Client: How does a nanobody hold a site where hydrophobic patches lie among arginines and acidic side chains? It has to cover the greasy surface while accommodating both kinds of charge. The target is a medium-chain acyl-[acyl-carrier-protein] hydrolase from Streptomyces.

Target sequence: MTQVSAPETWLTLYCLPHAGGSARPYGRLEAAVPQGVRVVPLELPGHGRRLRERPLGDIGQVVTEVIRLMGEGRGRPFALFGHSFGALVGYEATRRLRRLGTPPELLLVSGRNSPVWPLSHDPLHTLPNASFTAGLRRMGGLPEALLAEPAVLHVYLPSIRADLRMVETYAHAHSEPLDMPIAAFAGLQDRLTDPAGMEAWGELTSRPFDLTLLPGGHFFLDEPEFRTALADRLGRIGPPAVAVPGGTTAELPEDEICREGTSSPP

Starting nanobody: EVQLVESGGGLVQAGGSLRLSCAASGFTVRNEYLGWYRQAPGKQRVVVASILGADITVYPDSVKGRFTISRDNAKNTVYLQMNSLKPEDTAVYYCAKIDFWDFGRYHWGQGTQVTVSS

Computed backbone of the complex, before any changes:
Amino acid sequence: MTQVSAPETWLTLYCLPHAGGSARPYGRLEAAVPQGVRVVPLELPGHGRRLRERPLGDIGQVVTEVIRLMGEGRGRPFALFGHSFGALVGYEATRRLRRLGTPPELLLVSGRNSPVWPLSHDPLHTLPNASFTAGLRRMGGLPEALLAEPAVLHVYLPSIRADLRMVETYAHAHSEPLDMPIAAFAGLQDRLTDPAGMEAWGELTSRPFDLTLLPGGHFFLDEPEFRTALADRLGRIGPPAVAVPGGTTAELPEDEICREGTSSPP
Amino acid sequence: EVQLVESGGGLVQAGGSLRLSCAASGFTVRNEYLGWYRQAPGKQRVVVASILGADITVYPDSVKGRFTISRDNAKNTVYLQMNSLKPEDTAVYYCAKIDFWDFGRYHWGQGTQVTVSS
Repeated sequence: MTQVSAPETWLTLYCLPHAGGSARPYGRLEAAVPQGVRVVPLELPGHGRRLRERPLGDIGQVVTEVIRLMGEGRGRPFALFGHSFGALVGYEATRRLRRLGTPPELLLVSGRNSPVWPLSHDPLHTLPNASFTAGLRRMGGLPEALLAEPAVLHVYLPSIRADLRMVETYAHAHSEPLDMPIAAFAGLQDRLTDPAGMEAWGELTSRPFDLTLLPGGHFFLDEPEFRTALADRLGRIGPPAVAVPGGTTAELPEDEICREGTSSPP
Repeated sequence: EVQLVESGGGLVQAGGSLRLSCAASGFTVRNEYLGWYRQAPGKQRVVVASILGADITVYPDSVKGRFTISRDNAKNTVYLQMNSLKPEDTAVYYCAKIDFWDFGRYHWGQGTQVTVSS
């Protein structure tokens, strides 16, 4: 007899948002992921509910904060998902987590060409606010609703600029390829990516790489096709292989709510 | 299901005050991005107040100093205090739940009429 209790968490999916973005909307992905996958969006200083905090200006500091927010969770099976700026953060966090002996099962990247690929635009982060905003609009890298509300946009500009500066000044340090799979997602109408640049993510791992191209622009994450593709890809990890002896309980860890990575700092 | 219900509109004389309420259900207003918008006859809907994460508030110049957005987390309600009202403030006022980083999703209330007479 195998008594199946309610599905326990077998994977935590940490989500890293796009430039200037709040982590909270990524929590909606939990409705799309397989049963037993817990979605944990990570909120950075200067973003979302941490908007009053000064944004971080160094990708190493961002990675340190990401790992701090994960806390003890990095001792359990997890994946990192990053969109746009968050894809770069996810990659650098994965490199450090590997050196720390606690790598993710899978790195998922979305909406950003490989870190080894040239940027698709001239640097914007040094421009005055008006030119900076015009450049962001031309790239299609901001939600339309934000572009339509200039006074709100001005509140977010320091955080957007800090994130974009890190993207624009990033220099990939040569290192050995990662040793876990990378799954990449890109929107067919996204002006910030192209298939060759997305395929170049495959050069950063010695393990399997896959790229899924989906309908939508830079913010394709809410499209049903993306939700289906994400669910399918995470399902390929599956729960850890557990031999269920006749008449005994499953080995999976008990489900618990012990993380605080989605809360604001005191 | 997300619902927003505005109330408190009405007729007021120029120079007067009104307080609009937006009762929310299906979510908690704490730390949500919410706004008040207005639409005068024949005009586009425009923002008049926004409350962002960490209770940061934003106002266009046309109402700055006269309008104040706030929220009461215990009542799950968002307010717009409108002072020194002018005839040009006459419009239908809407409450909206938005997260400018939530992929542009808006949830609108039904609106409440404010009429400012001279």

Consultant: Every statement about binding here rests on a computed assessment of a predicted structure, with nothing measured. Numbering is sequential along each chain, rather than by an antibody scheme.

At the start, the binder's CDR3 sets Phe100 and Trp101 against a largely nonpolar patch around target Leu146. From CDR2, Leu52 lies on the helix bearing target Val152, Val155 and Tyr156. Binder carboxylates pair with target Arg24 and Arg28.

Client: What does G53P do in CDR2?

Consultant: It is predicted to bind more tightly and becomes the incumbent. The glycine only grazes target Gly48 and Leu51, whereas the proline ring rests against Gly48. Proline also restricts the backbone, which may steady the loop in a suitable shape.

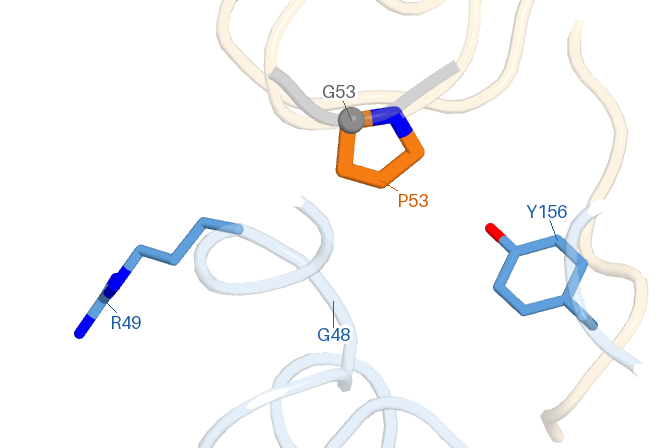
G53P near target Gly48, Arg49 and Tyr156, with the old side chain gray, the new one orange and target residues blue. Each close-up shows one of several predicted models, with close polar atoms joined by dashes; only those that persist from model to model count as bonds in the text.

Client: What about adding L34M+F103G?

Consultant: Predicted binding tightens, and both edits are carried forward. In CDR3, Phe103 lies against target Leu221 and Asp222. Glycine gives up that packing and makes a backbone hydrogen bond to Asp222, while binder Trp101 loses touch with target Ile160. A carboxylate plausibly prefers a backbone amide to a phenyl ring. Binder residue 34 has no lasting target contact in either form, but it could act through the fold, so neither edit can take sole credit.

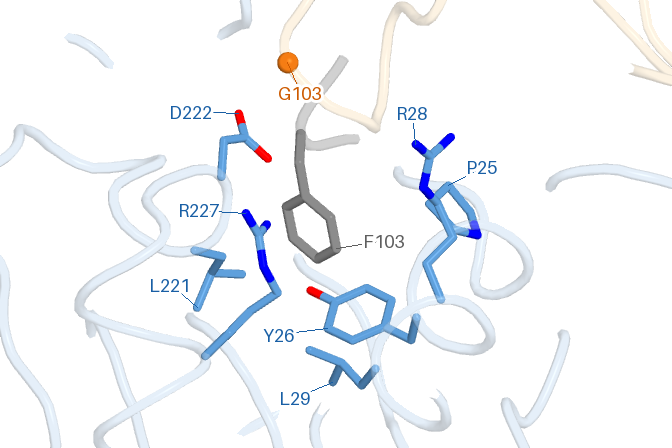
F103G with nearby target residues, including Leu221 and Asp222.

Client: How does D102Y fare, next door in CDR3?

Consultant: Predicted binding is about the same, so the incumbent stays. Binder Asp102 touches target Pro25 and forms a salt bridge with Arg28, but it also sits near the negative Asp222. Tyrosine trades both the attraction and the repulsion for packing against target Pro25, Tyr26, Leu221 and Asp222, and binder Tyr106 picks up target Ala145. The gains and losses may cancel.

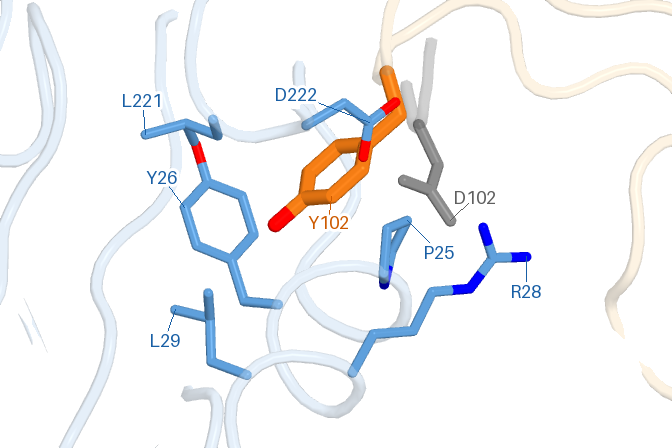
D102Y among target Pro25, Tyr26, Arg28, Leu221 and Asp222.

Client: And A54S+F100Y, spanning CDR2 and CDR3?

Consultant: This pair is predicted to bind more weakly and is dropped. Ser54 keeps alanine's backbone hydrogen bond to target Arg52 but shifts its packing from Arg52 to Leu51. Tyr100 keeps phenylalanine's contacts and adds a hydrogen bond to target Glu149. Meanwhile, binder Leu52 comes away from target Val152, and binder Pro53 from target Gly48. Looser CDR2 packing may outweigh the new bond, though this step cannot show which edit is responsible.

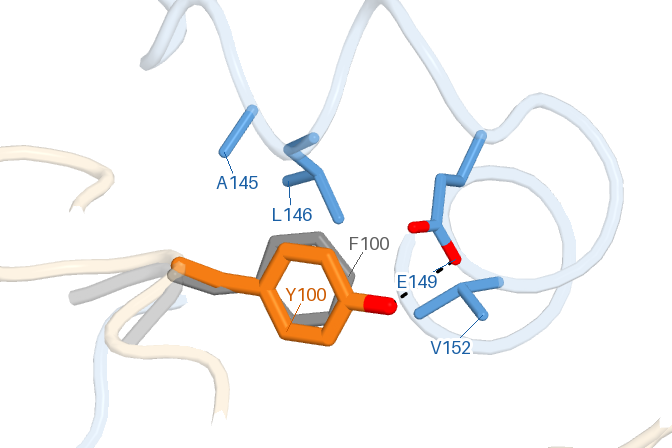
F100Y beside target Ala145, Leu146, Glu149 and Val152.

Client: What happens with T28H in CDR1?

Consultant: The prediction hardly moves, and Thr28 remains. Threonine and histidine both merely brush target Arg24, so the position is probably too peripheral for this swap to matter.

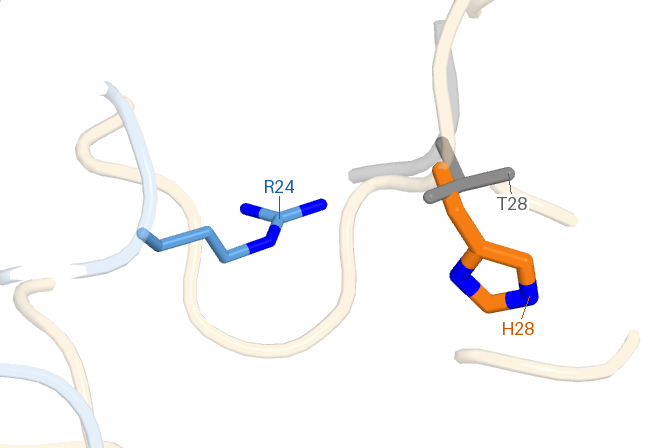
T28H near target Arg24.

Client: And D55W in CDR2?

Consultant: That variant is predicted to bind more weakly, so Asp55 is kept. Its backbone hydrogen bond to target Arg52 disappears with tryptophan, which makes only glancing contact there. The bulky ring may disturb the loop's shape, and losing a negative charge near an arginine may also cost something.

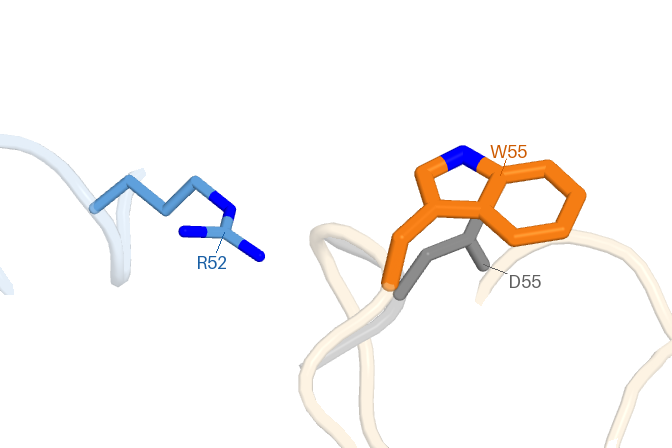
D55W near target Arg52.

Client: Back in CDR3, how does D102S compare?

Consultant: It comes out level in predicted binding and is not adopted. Serine gives up the packing on target Pro25 and Arg28, along with the salt bridge, but hydrogen-bonds to target Asp222. Turning a repulsive neighbor into a partner seems to compensate.

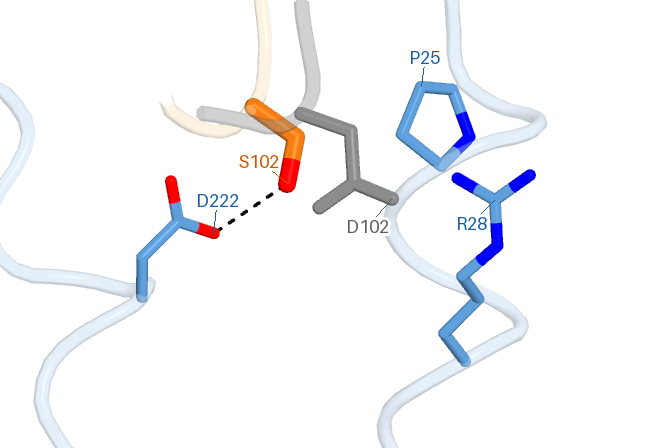
D102S with target Pro25, Arg28 and Asp222.

Client: What does Y33V do in CDR1?

Consultant: With valine the design is predicted to bind more tightly, making it the new incumbent. Going into this step, Tyr33 leans on target Val152. Valine only skims target Tyr156, and binder Leu52 loses its own contact with Tyr156. These contacts do not explain the gain. One possibility is that a smaller side chain lets the surrounding loops settle more comfortably.

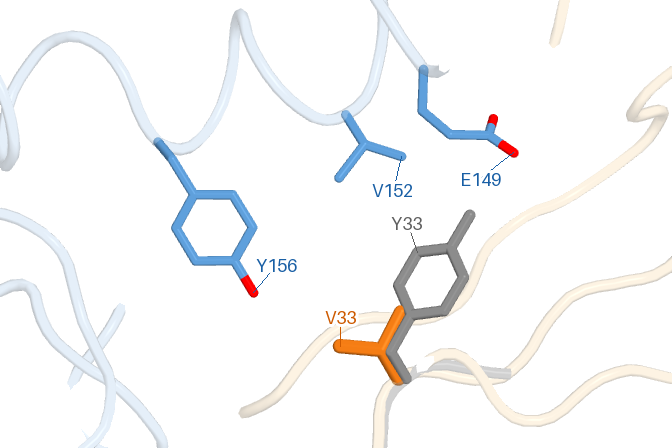
Y33V facing target Glu149, Val152 and Tyr156.

Client: What about D102N on that background?

Consultant: There is no appreciable change in predicted binding, and the incumbent stands. Asparagine is close to aspartate in shape but neutral, and it touches target Pro25 and Asp222. Relief of the repulsion may be offset by losing both the salt bridge to target Arg28 and binder Gly103's backbone bond to Asp222.

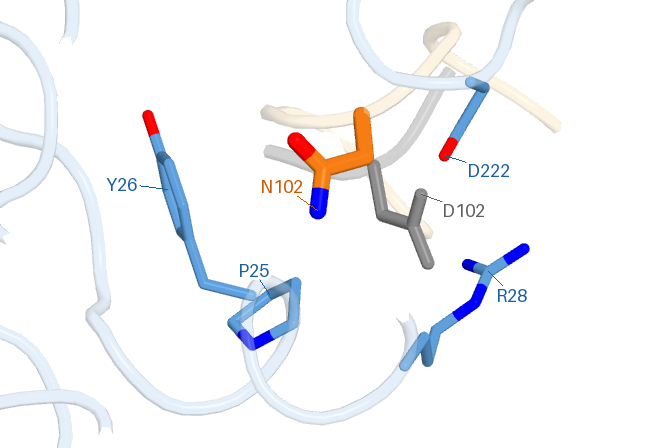
D102N with target Pro25, Tyr26, Arg28 and Asp222.

Client: And V58L+D102L?

Consultant: The pair is predicted to bind about as tightly as the incumbent, so neither edit is kept. In CDR2, Val58 reaches only target Ala151, while leucine extends to Val152 and Val155 too. Leu102 leaves target Pro25 and Arg28 for Leu221 and Asp222. Binder Asp99 takes over the salt bridge to Arg28, although binder Lys97 now sits near that positive charge as well. Binder Ile56 loses target Val155, and Trp101 loses target Pro143, so contact appears to be redistributed with little net benefit.

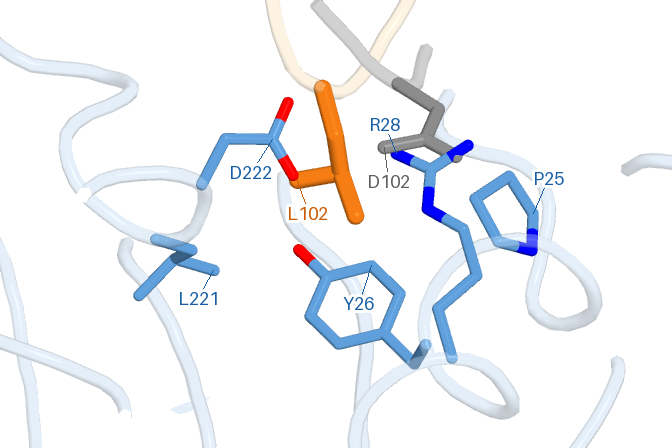
D102L among target Pro25, Tyr26, Arg28, Leu221 and Asp222.

Client: How does I56V fare in CDR2?

Consultant: Modelled binding is essentially unchanged, and Ile56 stays. The shorter valine still rests on target Leu51 and Arg52 but no longer reaches Val155.

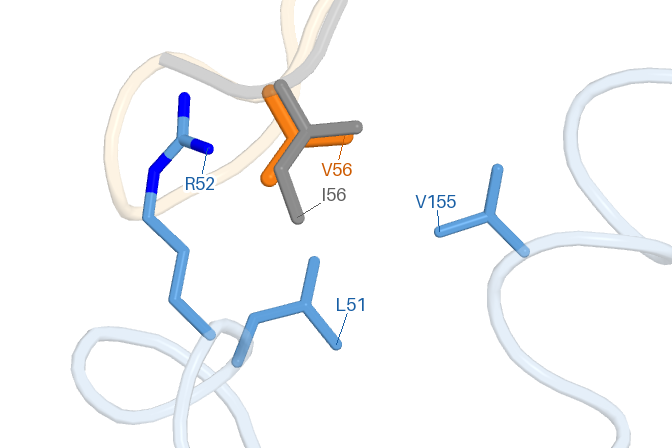
I56V beside target Leu51, Arg52 and Val155.

Client: And I56L at the same position?

Consultant: It also ties with the incumbent in predicted binding and is set aside. Leucine branches differently, yet it likewise keeps target Leu51 and Arg52 and loses Val155. Together these steps suggest that reaching Val155 from here is dispensable.

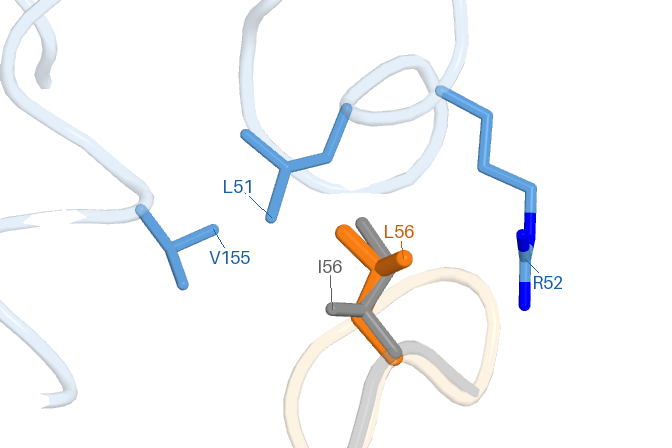
I56L beside target Leu51, Arg52 and Val155.

Client: What does G104L do in CDR3?

Consultant: Weaker binding is predicted, so the glycine remains. Either residue makes only marginal contact with target Ala145, but the neighbors change. Binder Asp102 slips off target Pro25, and Gly103 loses its hydrogen bond to target Asp222. Binder Leu52 regains target Tyr156, and Asp99 pairs with target Arg28, with binder Lys97 unfavorably close. Glycine may permit a loop conformation that leucine disfavors.

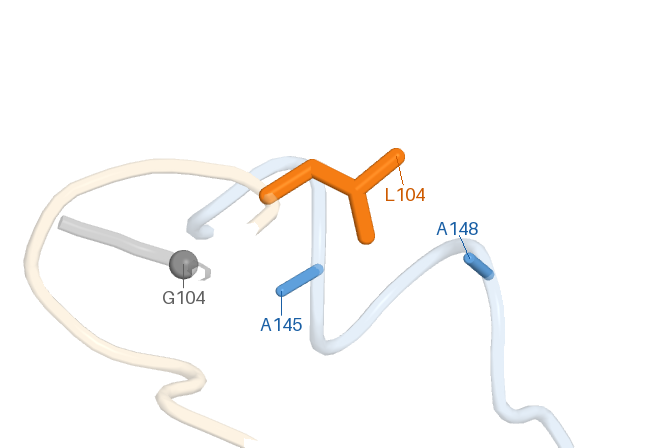
G104L near target Ala145 and Ala148.

Client: What about L52Y in CDR2?

Consultant: It is predicted to bind far more weakly, and the incumbent holds. Leu52 nestles against target Leu51, Val152 and Val155. Tyrosine keeps the valines but exchanges Leu51 for Tyr156. Packing is also lost between binder Asn31 and target Arg49, binder Tyr37 and target Glu149, and binder Ile56 and target Val155. Such scattered losses suggest that the longer, rigid side chain shifts the whole binding face.

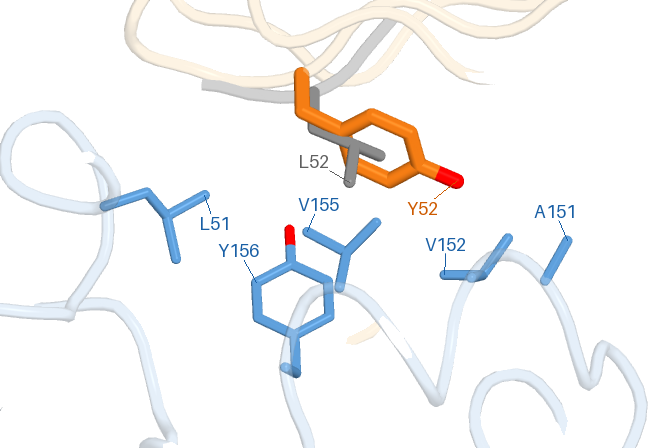
L52Y against target Leu51, Val152, Val155 and Tyr156.

Client: Which variant ranks highest overall?

Consultant: The one carrying Y33V+L34M+G53P+F103G. It is predicted to bind far more tightly than the start, and its interface is modelled with confidence.

Final sequence: EVQLVESGGGLVQAGGSLRLSCAASGFTVRNEVMGWYRQAPGKQRVVVASILPADITVYPDSVKGRFTISRDNAKNTVYLQMNSLKPEDTAVYYCAKIDFWDGGRYHWGQGTQVTVSS

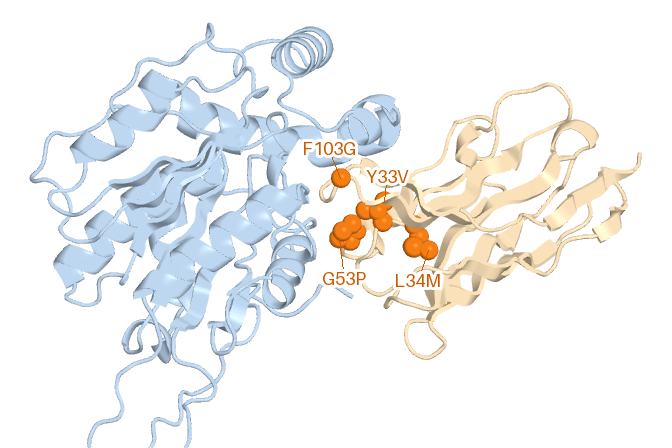
The whole final complex, with the target pale blue, the binder pale orange and side chains that differ from the start as orange spheres.

Client: So what does this target want from a binder?

Consultant: The predictions favor a hydrophobic center with polar partners around it. Binder Phe100 and Trp101 cover the patch around target Leu146, though neither is varied alone. CDR2 does best with leucine at 52, proline at 53, and Ala54 and Asp55 offering their backbones to target Arg52. Binder Tyr37 and Tyr106 hydrogen-bond to target Glu149, and Glu32 pairs with target Arg24.

Small residues are favored at several binder positions: valine at 33, glycine at 104, and glycine at 103, the latter seen only together with Met34. Position 56 accepts isoleucine, valine or leucine. Position 102, between the target's oppositely charged Arg28 and Asp222, takes acidic, polar or hydrophobic side chains about equally.

The predictions argue against tryptophan at 55, leucine at 104, the A54S+F100Y pair and, above all, tyrosine at 52. In each case, added bulk comes with the loss of existing contacts.